# Designing a minibinder for a bacterial (2Fe-2S)-binding protein

The target is a bacterial (2Fe-2S)-binding protein.

Target sequence: MRSDKTGGPERADRPAGATMATYKVTFEPAGVTVDSDPSMYPYGRHGRPGSVLDIALTHGVHIEHACGGIAACGTCCVRVESGGENLCDSDDEELDTIDRAGDNSLNSRLACMAVVDGDVTVRIPD

Starting binder sequence: QSLFEYYYNKDGYLDYIDIRYTIAVELNFDESELRYFYKITKRLIERGDIRLFRRKMRRFEKFIFFRLFQ

Structure prediction before any mutation:
């Protein structure tokens, strides 16, 4: 039996059409746009690999993350200005956490949970 | 009498999303909220994720209620 160790944990890379698509992730109000490549985040430093939080911290953009990016505290909440369809779906845990933080916006996401799969613009609250 | 129940029927999910957009504009939801909500709920319906769609609709109805009583 051949080993599954080819590429290690990144074996889940897109095997067909493994093109290096880059996404433009924009952080407001600072107006900072980074070019994000999914291969840059194989092991998320904070939050899910390739999440808004992971990308922000990798590129020196500050987002509060008091619980270390595990969706427990809501401090990494951001508002999606565009490209929300390019984020993974929120689940009940994320929505419950946002609601407990007192956020009354329809477009709020936890940056630590929102994995990016295309161009997106988010606003970091003060 | 939620707006969700009024427009929700077995064949009306997409029309429901369009009507909700109109209502939210009249209740002063900002454009980024409306754009996000419309795209996400449409995606959920197209994929058949009715449970998550209903969860987000209940959340939306709460925000409508909040706006009506300010």
């Amino acid at each position: 039996m051949r080993s599954d160790k080819t590429g290690g944990p990144e074996r889940a890379d897109r095997p067909a059409g493994a093109t290096m698509a880059t996404y433009k992730v924009t952080f407001e109000p600072a107006g900072v746009t980074v070019d994000s490549d999914p291969s840059m985040y194989p092991y998320g430093r904070h939050g899910r690999p390739g999440s808004v939080l992971d990308i922000a911290l990798t590129h020196g953009v500050h987002i509060e993350h008091a619980c270390g990016g595990i969706a427990a505290c809501g401090t990494c909440c951001v508002r999606v200005e565009s490209g929300g369809e390019n984020l993974c779906d929120s689940d009940d845990e994320e929505l419950d956490t946002i609601d407990r933080a007192g956020d009354n916006s329809l477009n709020s996401r936890l940056a630590c949970m929102a994995v990016v799969d295309g161009d997106v613009t988010v606003r970091i609250p003060d | 009498q939620s707006l969700f129940e009024y427009y929700y029927n077995k064949d009306g999910y997409l029309d429901y999303i369009d009507i909700r957009y109109t209502i939210a504009v009249e209740l002063n939801f900002d454009e980024s909220e409306l754009r996000y909500f419309y795209k996400i709920t449409k995606r959920l319906i197209e994929r058949g994720d009715i449970r998550l769609f209903r969860r987000k609709m209940r959340r939306f109805e709460k925000f409508i209620f909040f706006r009506l009583f300010q």

Every structure and outcome here is a computer prediction, and none comes from a laboratory measurement.

## Where the binder's helices meet the target's loops

Would swapping F to L at position 63, in the binder's helix 3, weaken or strengthen binding?

Result: Strengthen it, the prediction says. Leucine rests against target N104, S105 and L106, as phenylalanine does. Binder R59 leaves target L95 and gains hydrogen bonds to the backbone of target D103 and S105, so the smaller side chain may let this region settle more snugly. This candidate becomes the parent sequence. (Throughout, residues numbered 80 and above are the target's, and lower numbers are the binder's.)

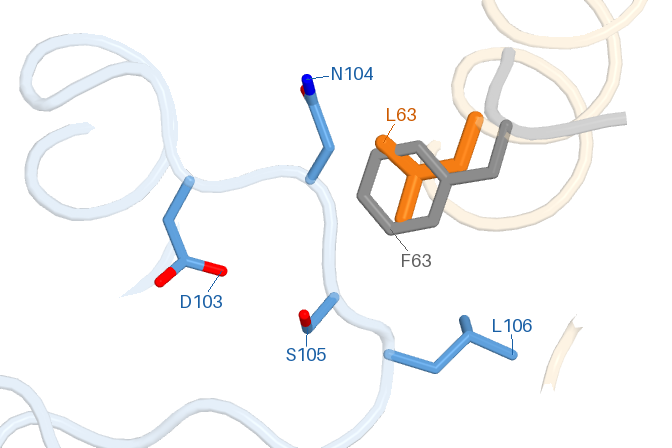
F to L at position 63 beside target D103, N104, S105 and L106, with the old side chain gray, the new one orange and target residues blue. Throughout, dashed lines are the polar contacts of just the one model drawn; a bond that most other predictions lack is treated as absent in the text.

How do S to D at position 32 and R to K at position 43, both in helix 2, change affinity?

Result: Predicted affinity hardly moves. D32 gives up serine's hydrogen bond to N107 and puts a negative charge near acidic E81. K43 keeps the salt bridge to D89 and the backbone hydrogen bond to E85, but loses the one to L87. Neither swap is kept.

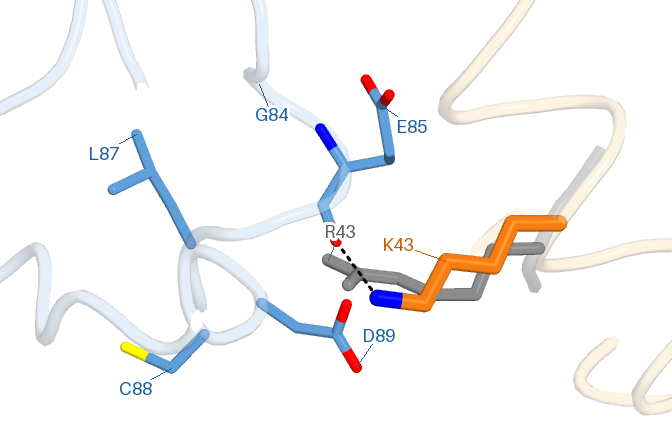
R to K at position 43, with target E85, L87 and D89.

Can I swap L to M at position 52, in helix 3, without losing binding?

Result: Yes, binding is expected to hold steady. Leucine lies against D89, while the longer methionine reaches D91 instead. One contact replaces another, and the parent sequence stays.

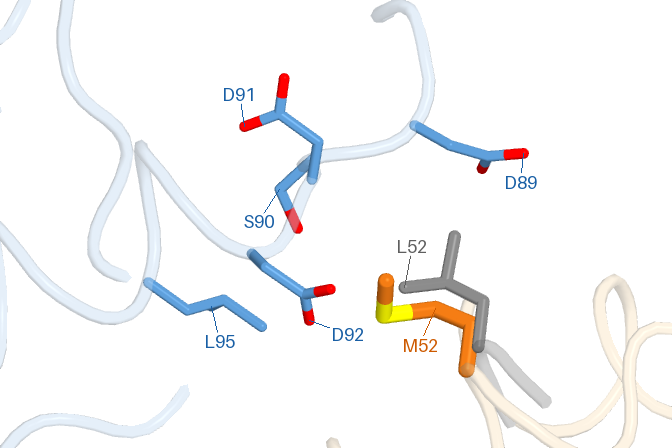
L to M at position 52, near target D89 and D91.

With Y to L at position 36 in helix 2 and L to F at position 63, would the binder hold on more firmly?

Result: No, far less firmly in the model, which cannot place it reliably on the target. In the parent sequence, Y36 spans V80, G84, L106, N107 and R109. The starting binder docks with F63, so the likelier cause is losing tyrosine's broad ring, which leucine cannot match.

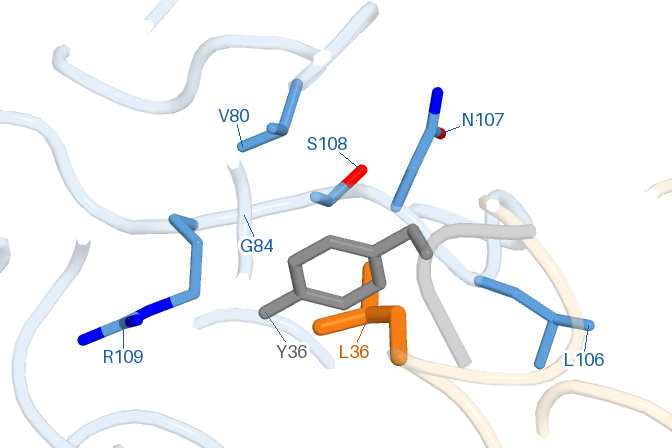
Y to L at position 36, with target V80, G84, L106, N107 and R109.

How would a candidate with K to I at position 56, in helix 3, fare?

Result: Far worse than the parent sequence, by prediction, with no dependable bound arrangement. Lysine hydrogen-bonds to S90, which isoleucine's side chain cannot do. That loss may matter in this sequence, though it need not explain the whole drop.

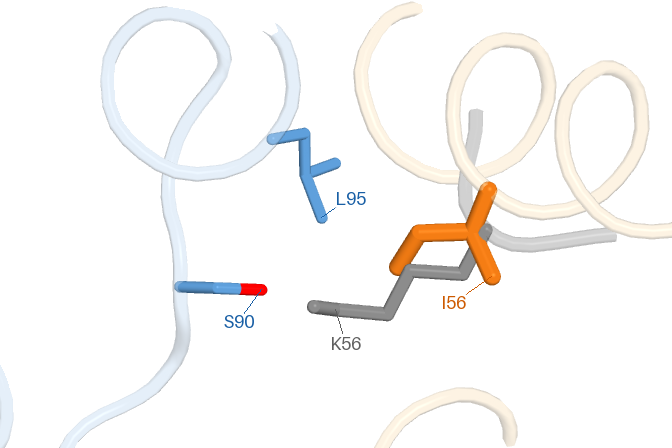
K to I at position 56, beside target S90 and L95.

## Around target E85, D89 and L106

What is the outcome of F to L at position 37 with K to L at position 39, both in helix 2?

Result: A reduction in predicted binding. F37 rests on L106, and K39 lies along E85 and forms a salt bridge with it. The leucines only graze those partners, and either loss could be responsible.

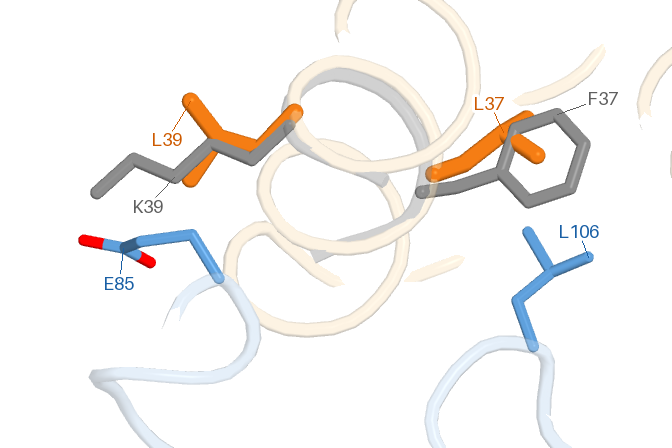
F to L at position 37 and K to L at position 39, with target L106 and E85.

Would L to P at position 3, in a loop, together with R to K at position 43 bind more weakly or more strongly?

Result: More strongly, according to the model. Position 3 makes no lasting target contact either way. K43 retains arginine's contacts with E85 and D89 but drops the hydrogen bond to L87. R59 gains contact with L95, including a backbone hydrogen bond, while Y36 leaves R109 and F37 loosens from L106. These shifts do not clearly explain the gain, and neither swap is tested alone. Both enter the new parent sequence.

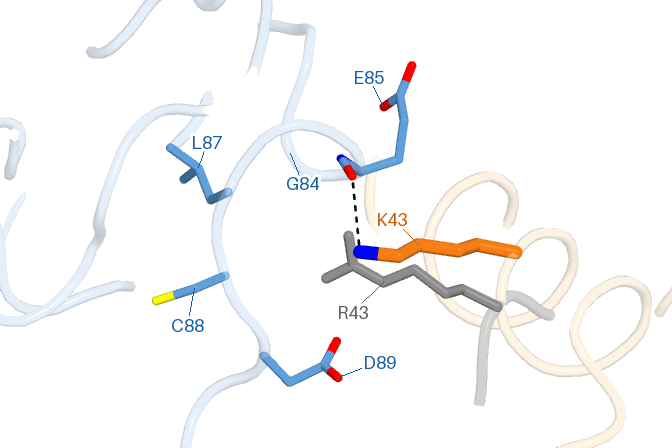
R to K at position 43, facing target E85, L87 and D89.

How does L to M at position 52 change affinity in this parent sequence?

Result: It lowers predicted affinity. Methionine again trades D89 for D91, but now K39 and K43 no longer lie against E85, and K56 loses its hydrogen bond to the S90 backbone. A swap's effect appears to depend on the surrounding sequence.

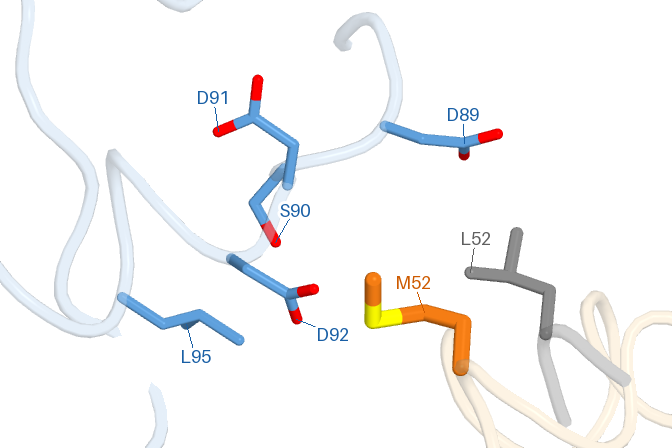
L to M at position 52, with target D89, S90 and D91.

Can I swap K to T at position 39 and I to F at position 64, in helix 3, without losing binding?

Result: No, binding is predicted to drop. Threonine still touches E85 but has no positive charge to complement it. F64 loses isoleucine's faint contact with L106, and binder D49 comes close to the similarly charged D89.

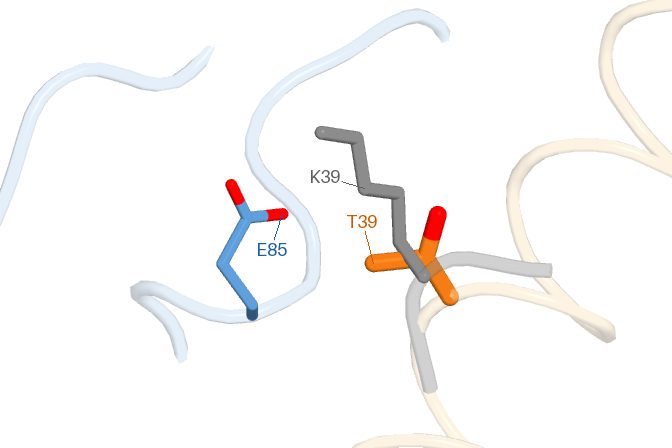
K to T at position 39, next to target E85.

With F to Y at position 37, would the binder grip more firmly?

Result: No, less firmly in the model. Tyrosine meets L106 more fully than phenylalanine does, though R59 loses its hydrogen bond to the L95 backbone. Several other contacts are gained, so the contacts offer no clear explanation.

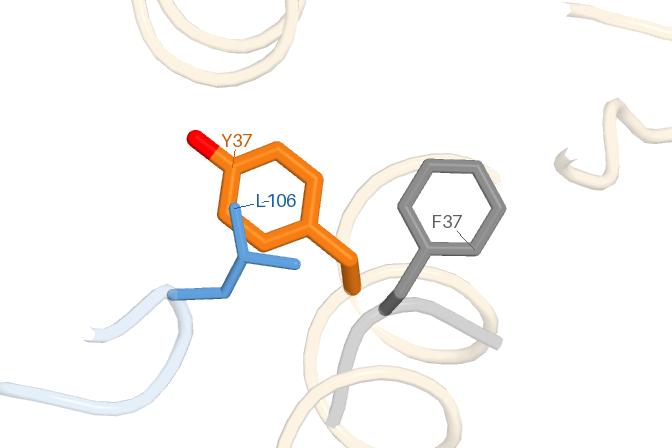
F to Y at position 37, next to target L106.

## Along the edges of helices 2 and 3

How would a candidate with K to T at position 39 and K to R at position 62, in helix 3, fare?

Result: Worse than the parent sequence, by prediction. Arginine preserves the salt bridge to D99, while threonine again removes a positive charge beside E85. K56 and R59 lose their hydrogen bonds to the target backbone.

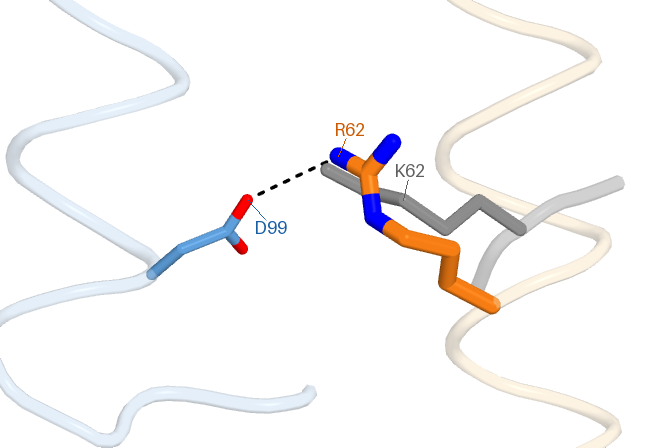
K to R at position 62, facing target D99.

What is the outcome of G to I at position 12, in a loop, with F to I at position 66, in helix 3?

Result: A reduction in computed binding. Neither original residue holds a lasting target contact, and I66 only brushes N104. The effect may be indirect, since replacing a flexible glycine or a large ring can disturb the binder's own fold.

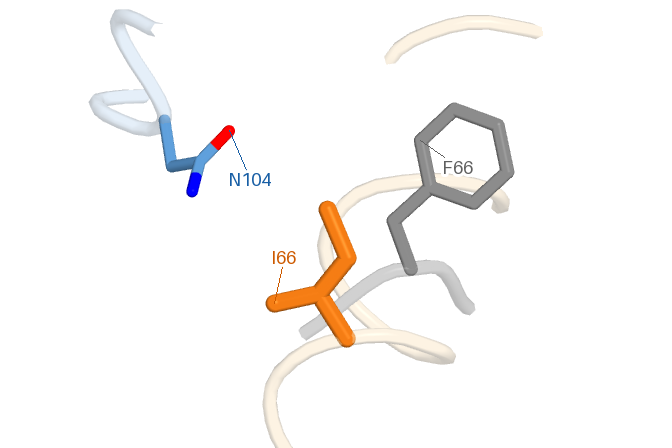
F to I at position 66, near target N104.

Would R to K at position 35 and I to A at position 40, both in helix 2, weaken or strengthen binding?

Result: Weaken it, the prediction says. R35 hydrogen-bonds to the E81 backbone, and I40 lightly touches G84 and E85. Neither shorter replacement keeps a lasting contact, and S32 also lets go of E81 and N107. Lost reach is a plausible cause.

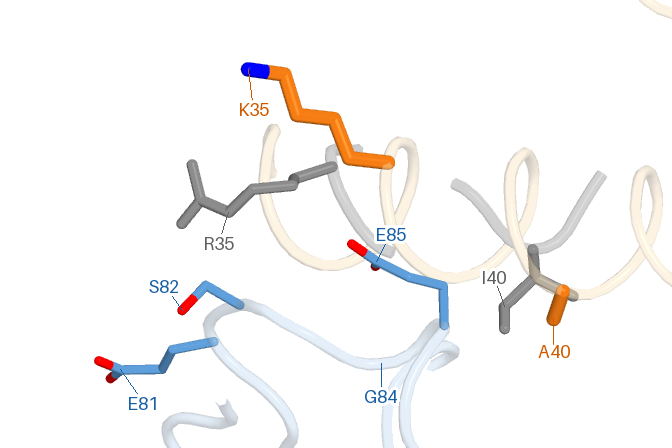
R to K at position 35 and I to A at position 40, with target E81, G84 and E85.

How does K to T at position 39 change affinity by itself?

Result: It lowers predicted affinity, so this swap could account for the declines in both earlier pairs containing it. Threonine still meets E85, but K43 no longer lies against that residue. With the leucine result, this suggests that a long, positive side chain suits the spot, even without a steady salt bridge.

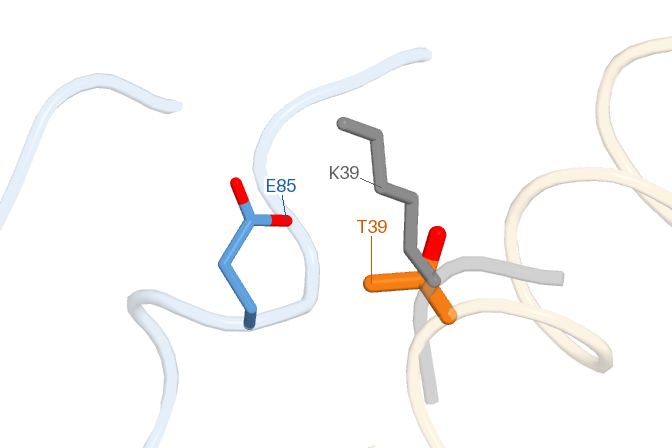
K to T at position 39, beside target E85.

## Helix 3 beside target D89 and S90

Can I swap L to Y at position 52 without losing binding?

Result: No, binding is expected to fall. Tyrosine keeps the contact with D89 and adds a hydrogen bond to it, but R59 loses its bond to the L95 backbone. The bulkier ring may shift helix 3.

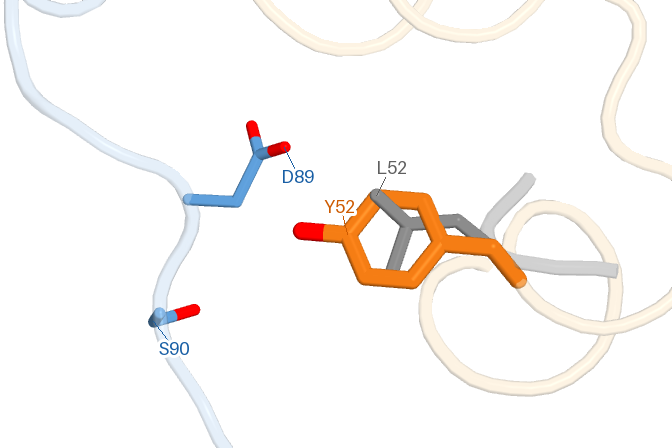
L to Y at position 52, with target D89 and S90.

With K to I at position 56 and K to R at position 62, would the binder hold on more firmly?

Result: No, about as firmly in the model. Isoleucine loses lysine's hydrogen bonds to S90 and only skims S90 and L95. R62 keeps the D99 salt bridge, while R55 gains contact with L95 and a salt bridge to D96, which may compensate. Both the parent sequence and the companion swap differ from the earlier I56 candidate, so the source of this tolerance is unclear. The parent sequence stays.

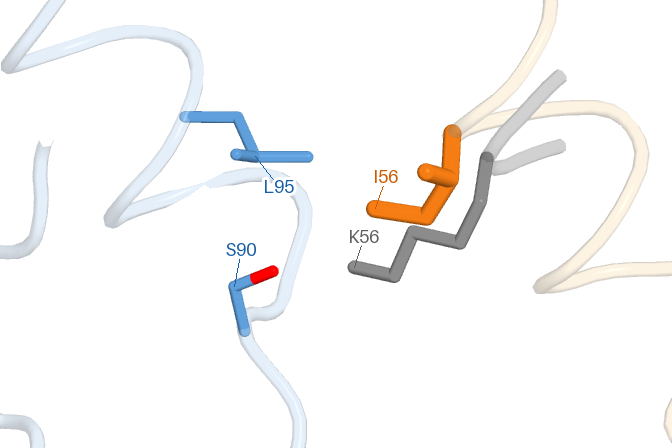
K to I at position 56, with target S90 and L95.

How would a candidate with D to I at position 11, in a loop, and L to M at position 52 fare?

Result: Worse than the parent sequence, by prediction. Position 11 has no lasting target contact either way. M52 again moves from D89 to D91, and K39 and K43 loosen from E85. This resembles methionine alone in this parent sequence, so that swap may be enough to explain it.

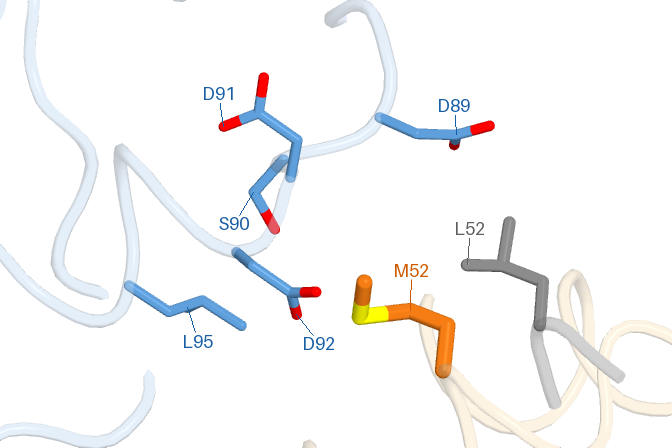
L to M at position 52, beside target D89 and D91.

## What this target wants from a binder

The best candidate carries L to P at position 3, R to K at position 43 and F to L at position 63. It is predicted to bind far better than the starting binder, with a confidently modelled interface.

Final binder sequence: QSPFEYYYNKDGYLDYIDIRYTIAVELNFDESELRYFYKITKKLIERGDIRLFRRKMRRFEKLIFFRLFQ

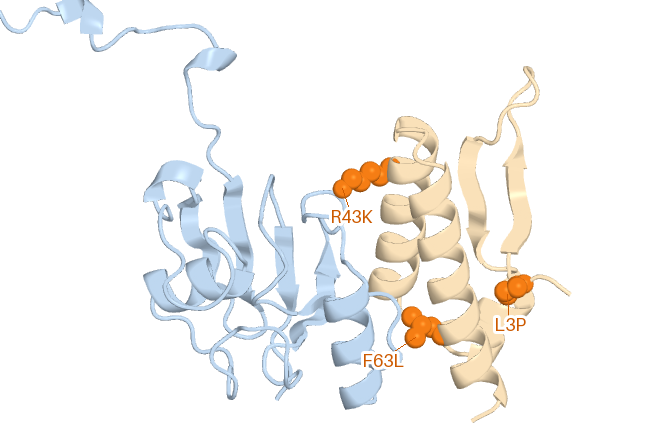
The whole final complex, with the target pale blue, the binder pale orange and side chains that differ from the start as orange spheres.

The predictions favor a nonpolar cluster around target L106, made of binder F29, Y36, F60 and L63. Position 36 appears to need a broad ring, while leucine does better than phenylalanine at 63. Nearby, S32 and E33 supply hydrogen bonds to target N107 and L106, and R35 reaches the E81 backbone.

They also favor long, positive side chains facing the target's acidic residues: K39 at E85, K43 and R47 at D89, R55 at D92, and R59 and K62 at D99. Position 62 appears to accept arginine too. Lysine is the safer choice at 56, beside target S90, although one candidate tolerates isoleucine.

The predictions argue against uncharged residues at 39, methionine or tyrosine at 52, tyrosine at 37, and shortening 35 and 40 together. An added contact is no guarantee of better predicted binding, and a swap that looks harmless in one sequence needs checking again in the next.